Interviewer: The target is invasion protein IalB from Phyllobacteriaceae, possibly just one domain of it: MEDARIRSGTLSRRASAMRLFTSMGMLFLASGVSPWLSPARAQENLIWHGRAEGGRASLSYGIPNSDYAPLSFSCTNDGKGVTFTYAHEPNQPCEGIKVEVLLQAAEIAVPITTFGFRLELDEEFLLQGRTHLDDRLVDLLTSGETLTVFVEDGSEEYPLDGARAAAMHLIERCKR

The starting binder is a nanobody, numbered sequentially along its chain: EVQLVESGGGLVQAGGSLRLSCVASGISLKNKVMAWYRQPPGNERDWVATIVEDFTLIADSVKGRFTVSRDNAKNTLYLQMNSLEPEDTATYYCWDNSGKIWGQGTLVTVSS

Backbone model:
């Protein structure tokens, strides 16, 4: 079985974690740098969470109440479609780059055509595409299996724990 | 009971071509998401290509040189490799993503 260690170049982006913080004592040096200060480590607590506001619904895998969400699905009040957004920078990024993405969980596979753009504020590159929240996509998101996202420069795996409960508003507003 | 068996690897000169095969038994490849990975010597496995039905994805590093395909009647997955370079030297594996099943691998060596 292949471990989740084989991923796109995003694995090479992990910064070396500082080992356990060293001694303290009269460490004004260490008290100037709090060993318990770990906002970056909170990024490891990604969960599925949903929102429903003003007739709009979304489902995101990320840190609740923050901008960090590697994966999201959102619809508008009109329910005409679902926008898939994936935080991923391809090898040769440019505005409008067309990237095919394949979502898979269990025996369910959903291809989505995406187009890339860079956010102006934080320079994050996003892949965004429209699709329909049909039975296949709903079954994929609620399967409770591992989600694999294939792109042209690799694949990433994400848990689907909690996605069924988090997707309720999205399903009610956008399914079909 | 489910087995994936790769074949077609070997030694080839740079610029040459090879076609790898992966024969499945115990499962039908129709409608499954199948992939090719490769492991260069001393390195981790890297994704190469994915296919489901008629939809394919090819890794950027080999886009335009490699093609993935499937013959449902023979229950066989193929990887066509053209314009091979020494950096393509690796053991190539086929992968059933939903079943989490690897083949045994077939070695490709590209000489300069």

Which part of the target is in play?

Designer: Mostly a surface of strands and loops, spanning target residues Glu100 to Pro111 and Thr148 to Glu157, with Arg136 on a helix. It mixes hydrophobic side chains with many acidic ones. All structures and binding outcomes here are computed predictions, and none is a measurement. The starting nanobody has no reliable modelled position on the target. It is our first template, meaning the best design so far, on which each variant is built.

Interviewer: True or false: mutating the binder's Ser98 to Ile, in CDR3, is predicted to outperform the template.

Designer: False, the two roughly tie. A small polar side chain becomes a branched hydrophobic one, but neither design settles into a dependable pose. We keep Ser98.

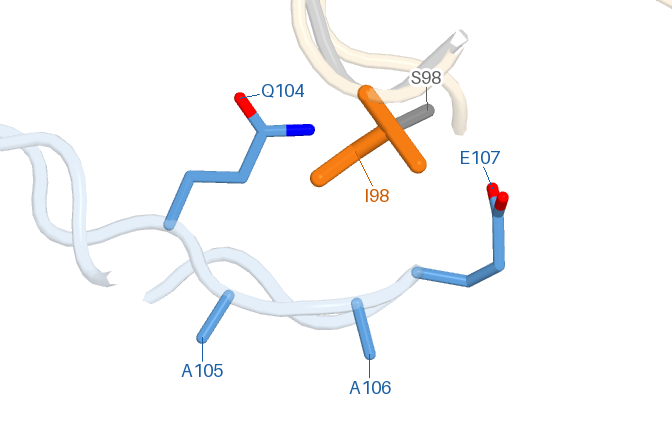
Ser98 to Ile near target Gln104, Ala106 and Glu107, with the old side chain gray, the new one orange and target residues blue. Only one of the repeated predictions is pictured each time, with dashes for its possible hydrogen bonds; the discussion ignores those that don't recur across predictions.

Interviewer: Say we change its neighbour, Asn97 to His. Gain, loss or no real change?

Designer: A predicted loss. An amide gives way to a bulkier ring, but with the placement uncertain before and after, no contact explains the drop. Asn97 stays.

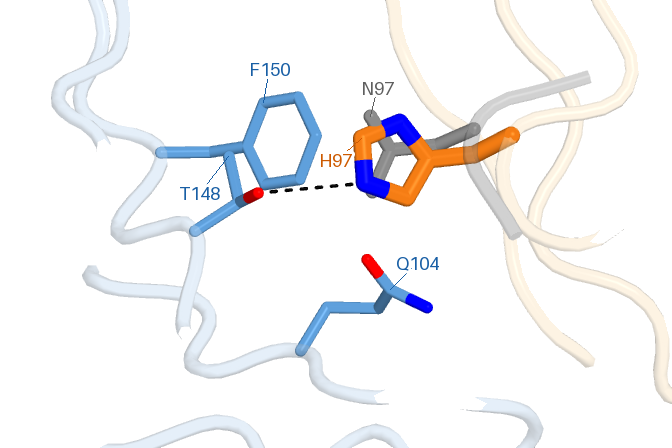
Asn97 to His, with target Gln104, Thr148 and Phe150.

Interviewer: Is pairing Val52 to Ile in CDR2 with Asn97 to Leu harmful or helpful?

Designer: Harmful, by the prediction. One mutation adds bulk and the other removes a hydrogen-bonding group. There is no trustworthy pose, and their effects can't be separated. Neither is kept.

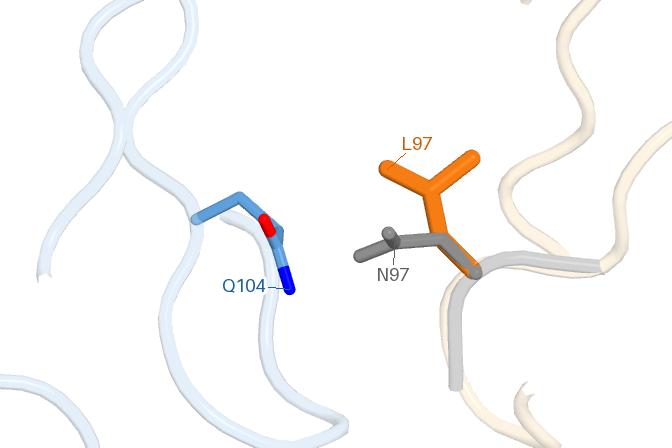
Asn97 to Leu, with target Gln104.

Interviewer: What would you expect Leu57 to Glu, in CDR2, to do to binding?

Designer: Probably weaken it. Adding a negative charge could be unfavorable against such an acidic surface, though that is only an inference, since neither design docks convincingly. Leu57 remains.

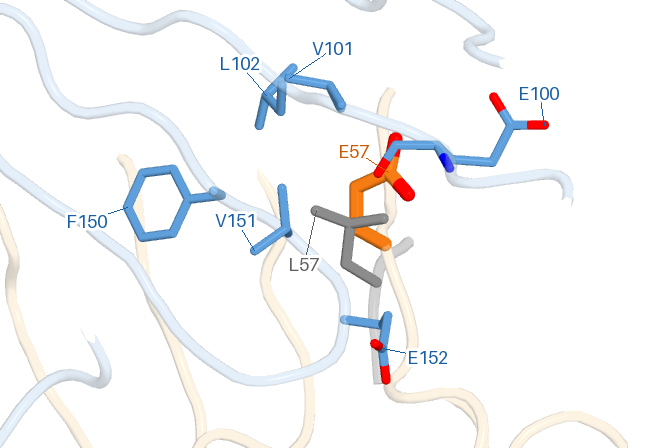
Leu57 to Glu, with target Glu100, Leu102, Phe150 and Glu152.

Interviewer: Is binding lost with Lys100 to Val in the binder's CDR3?

Designer: Yes, predicted binding declines. The mutation removes a positive charge that might complement the target's acids, but no reliable pose shows a partner for it. We keep the lysine.

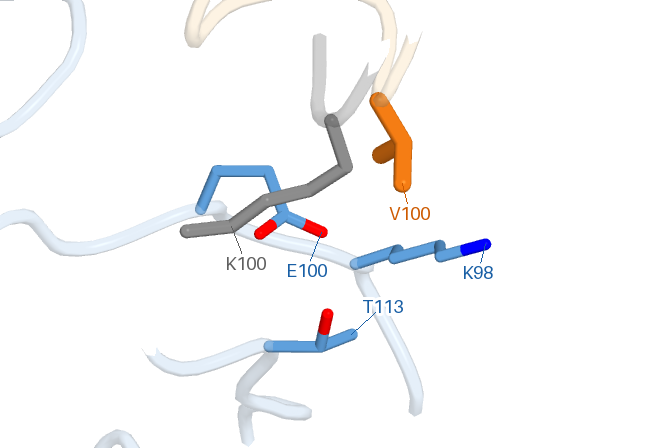
Binder Lys100 to Val, with target Lys98, Glu100 and Thr113.

Interviewer: Characterise the outcome of Phe55 to Asn in CDR2.

Designer: Impaired binding, as modelled. Trading an aromatic ring for a small amide may give up useful packing surface, although both placements are too uncertain to confirm it. Phe55 stays.

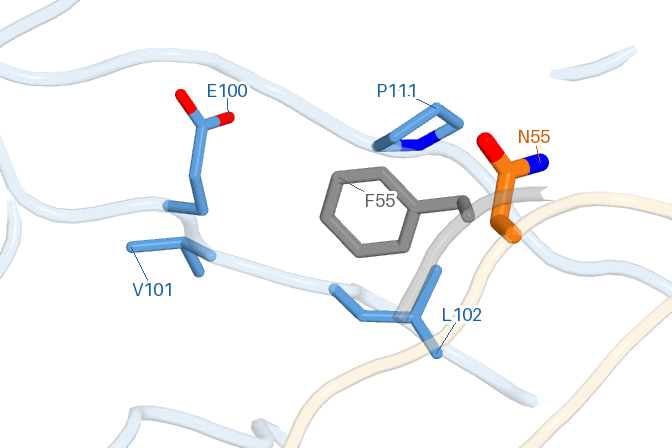
Phe55 to Asn, with target Glu100, Leu102 and Pro111.

Interviewer: True or false: Thr50 to Val together with Ala59 to Lys, both in CDR2, would beat the template.

Designer: False, they are predicted to be about level. The variant does take a defined pose, with Val50 resting against the target's hydrophobic Leu102 and Phe150, and Lys59 grazing Glu152 and Gly154. Those contacts bring no clear advantage, so the template is unchanged.

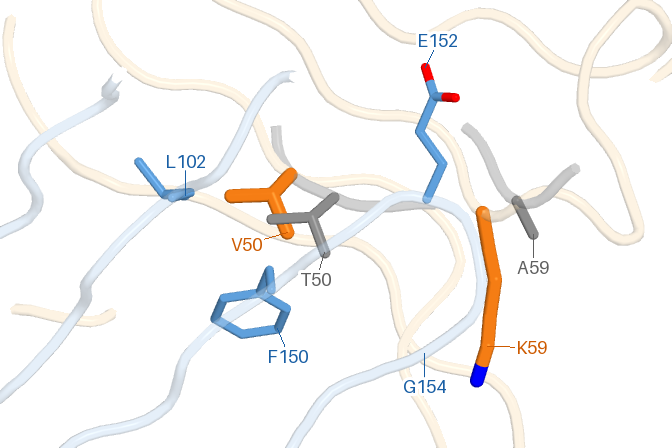
Thr50 to Val and Ala59 to Lys, with target Leu102, Phe150, Glu152 and Gly154.

Interviewer: Suppose we put in Leu57 to Phe. Gain, loss or neither?

Designer: A computed loss. The position stays hydrophobic, so size or shape may matter as well, but there is no firm pose in which to check. We stay with leucine.

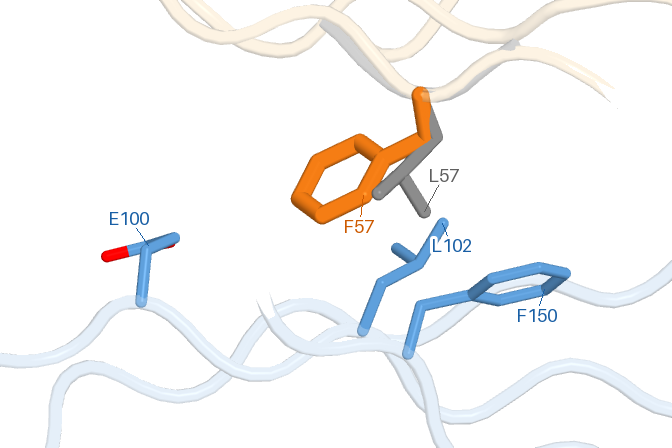
Leu57 to Phe, with target Glu100, Leu102 and Phe150.

Interviewer: Would Val33 to Leu in CDR1, combined with Ile58 to Asn in CDR2, help or harm?

Designer: Harm, the prediction says. One side chain lengthens and the other turns polar. With no settled interface I can't assign the cost to either, and both are dropped.

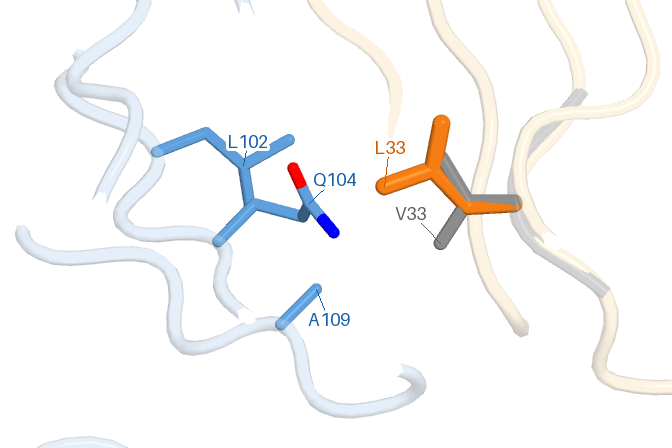
Val33 to Leu, with target Leu102, Gln104 and Ala109.

Interviewer: What do you expect from Val52 to Thr?

Designer: Probably much stronger binding. The nanobody now adopts a well-defined pose, in which Thr52 just brushes the target's Ala109. So light a contact doesn't account for so large a gain. Threonine keeps valine's branched shape while replacing a methyl with a hydroxyl, which may suit a partly exposed position or favor a useful CDR2 conformation. This variant becomes the template.

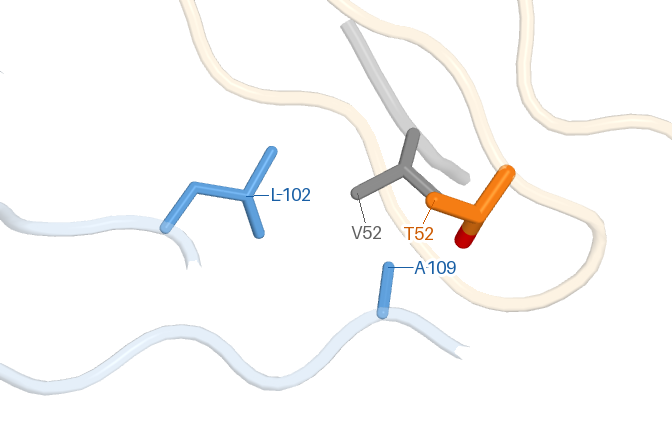
Val52 to Thr, with target Leu102 and Ala109.

Interviewer: Does binding suffer with Lys32 to Thr in CDR1?

Designer: Yes, predicted binding falls sharply. In the template, Lys32 lies against the target's Glu107 and forms a salt bridge with it. Threonine is short and uncharged, and the variant no longer has a dependable pose. That suggests the charge pair helps anchor the nanobody. Lys32 is retained.

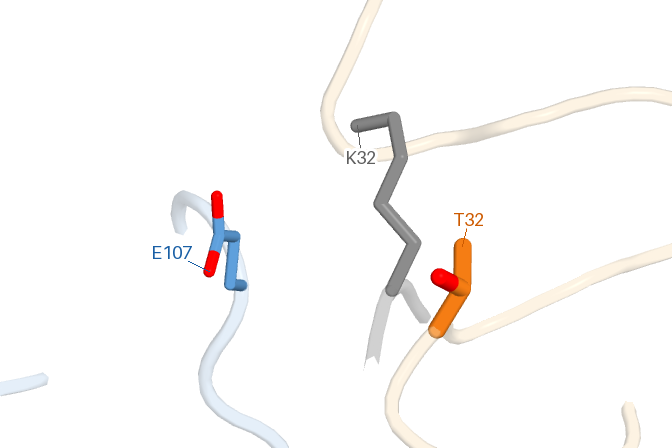
Lys32 to Thr, with target Glu107.

Interviewer: How would you describe the outcome of Ser98 to Ala?

Designer: Greatly improved binding, as modelled. Ser98 sits against the target's Ala106 and hydrogen-bonds to Glu107, while alanine keeps the packing and gives up the bond. Elsewhere, binder Asn97 gains a hydrogen bond to target Gln104, binder Trp47 meets target Gly154, and binder Asp46 is no longer close to the like-charged target Asp153. I infer that a small nonpolar residue lets the whole interface seat better. Isoleucine brought no such gain, though it was larger and in an earlier template. Ala98 is carried forward.

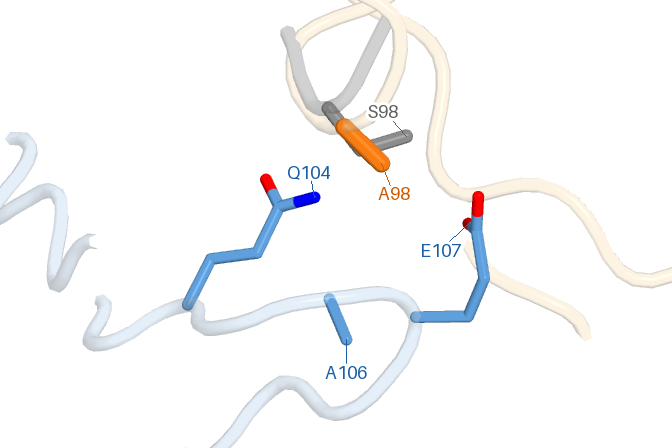
Ser98 to Ala, with target Gln104, Ala106 and Glu107.

Interviewer: True or false: Ile58 to Tyr would outdo this template.

Designer: False, the prediction is roughly a tie. Neither side chain makes a consistent contact with the target, so the ring seems to have nothing to work with. Ile58 stays.

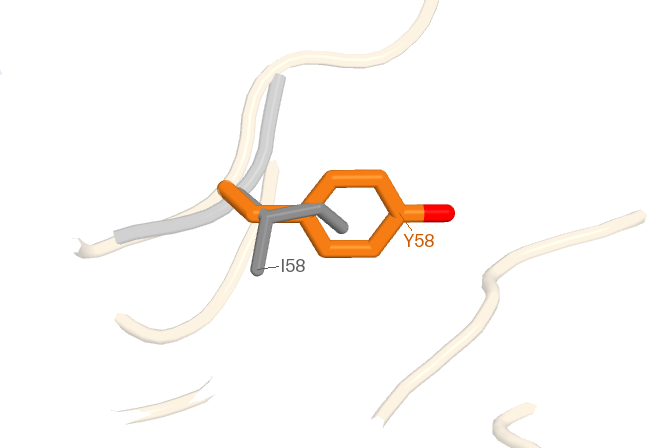
Ile58 to Tyr, with no target residue near enough to draw.

Interviewer: Say we make Leu57 to Gly. Gain, loss or no real change?

Designer: A large predicted loss. Leu57 nestles against the target's Glu100 and Leu102. Glycine removes that side chain and makes the backbone more flexible, and the pose becomes unreliable. Taken with the glutamate and phenylalanine variants, this suggests a need for a medium-sized aliphatic residue. Leucine is kept.

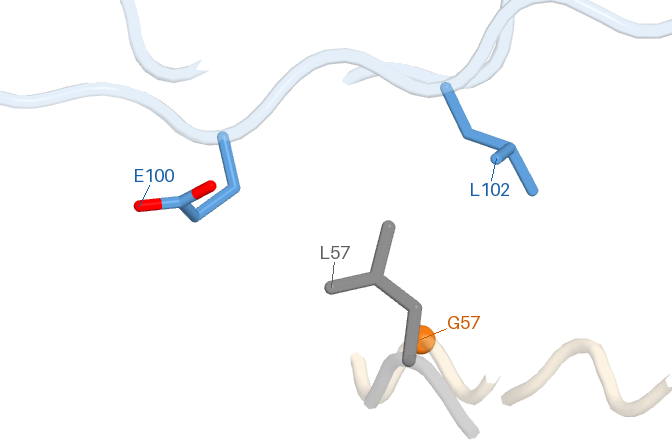
Leu57 to Gly, with target Glu100 and Leu102.

Interviewer: Is Asn31 to Lys, in CDR1, harmful or helpful?

Designer: Neither, it's predicted to be about neutral. Both residues only skim the target's Glu107, and the lysine forms no salt bridge. Apparently a positive charge needs the right placement to count. The template keeps Asn31.

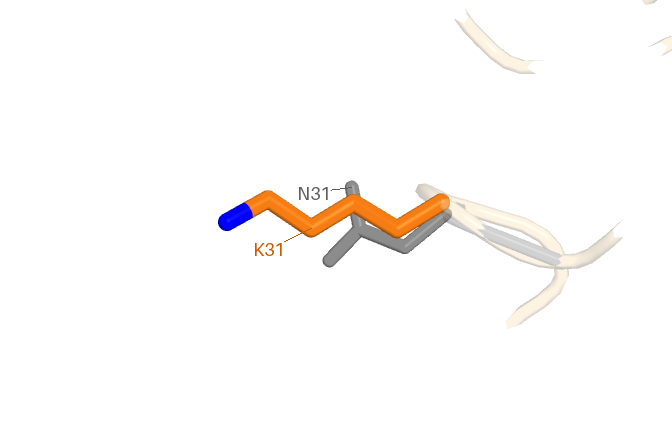
Asn31 to Lys, with no target residue within drawing range.

Interviewer: What should Phe55 to Tyr plus Lys100 to Arg do to binding?

Designer: Probably strengthen it. Tyr55 keeps the ring against target Leu102 and Pro111, though it no longer reaches Ala109. Arg100 preserves the lysine's salt bridge to target Glu157. Around them, binder Thr52 now packs against Ala109, Thr50 against Phe150 and Trp47 against Asp153. Meanwhile binder Tyr37 loses its packing with Phe150, and binder Glu44 leaves the target's Arg5 and Arg7. The gain may come from this resettling, but neither mutation can be credited alone. Both enter the template.

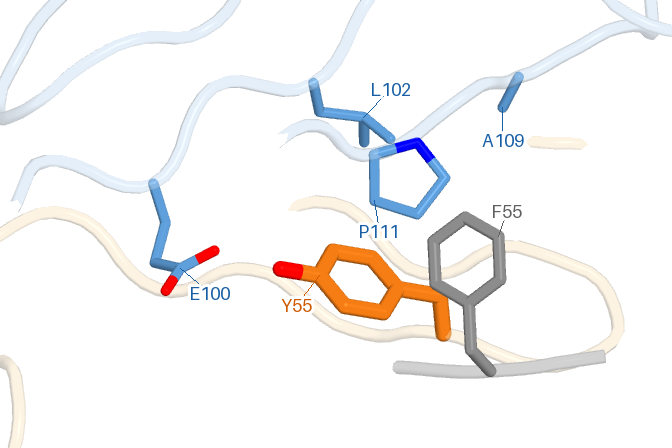
Phe55 to Tyr, with target Glu100, Leu102, Ala109 and Pro111.

Interviewer: Is binding lost with Ile58 to Tyr and Arg100 to Gly together?

Designer: Yes, it's predicted to decline. Position 58 makes only glancing contact with target Glu152 either way. Glycine at 100 gives up the salt bridge to Glu157, and the hydrogen bond from binder Asn97 to target Gln104 disappears too. Since Tyr58 alone was neutral in the previous template, losing the arginine is the likelier cause. Neither mutation is kept.

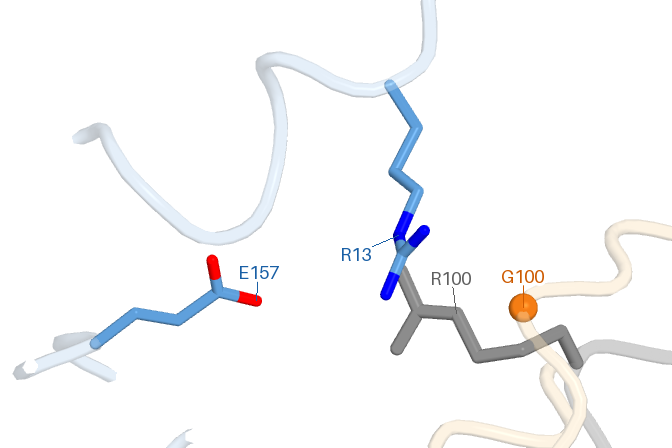
Arg100 to Gly, with target Arg13 and Glu157.

Interviewer: Which design comes out best overall?

Designer: The one carrying Val52 to Thr, Phe55 to Tyr, Ser98 to Ala and Lys100 to Arg. It is predicted to bind far better than the start, with a confidently modelled interface.

Its sequence is: EVQLVESGGGLVQAGGSLRLSCVASGISLKNKVMAWYRQPPGNERDWVATITEDYTLIADSVKGRFTVSRDNAKNTLYLQMNSLEPEDTATYYCWDNAGRIWGQGTLVTVSS

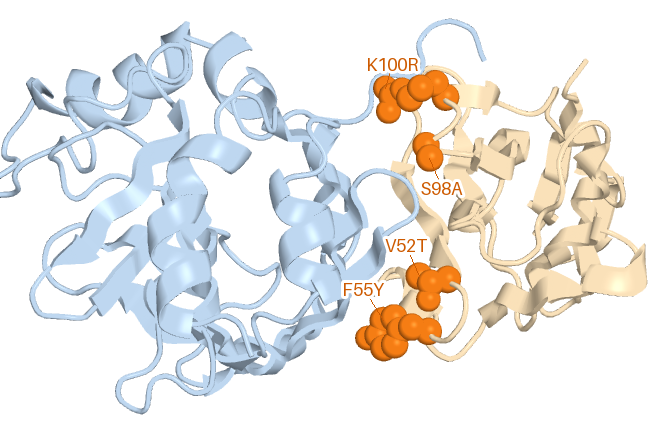
The whole final complex, with the target pale blue, the binder pale orange and the side chains that differ from the start as orange spheres.

Interviewer: So what does this target want from a binder?

Designer: The predictions favor hydrophobic packing flanked by well-placed charges. Binder Leu57 and Thr50 cover the target's Leu102 and Phe150, Trp47 lies along Phe150 to Gly154, and an aromatic ring at 55 rests on Leu102 and Pro111. Long, positive side chains at binder positions 32 and 100 pair with target Glu107 and Glu157.

The largest predicted gains come from small substitutions: threonine at 52, beside target Ala109, and alanine at 98, against Ala106 and Glu107. Asparagine is favored at 97, where it hydrogen-bonds to target Gln104 and Thr148. Binder Asp54 also forms a salt bridge with target Arg136, and Tyr37, Asp60 and Ser61 hydrogen-bond to the stretch from Glu152 to Ser155, though no variant probes those positions.

The predictions argue against removing the positive charge at 32 or 100, losing the ring at 55, enlarging Asn97, or making Leu57 acidic, aromatic or glycine. Lysine at 31 and tyrosine at 58, both at the margin of the interface, offer no expected benefit.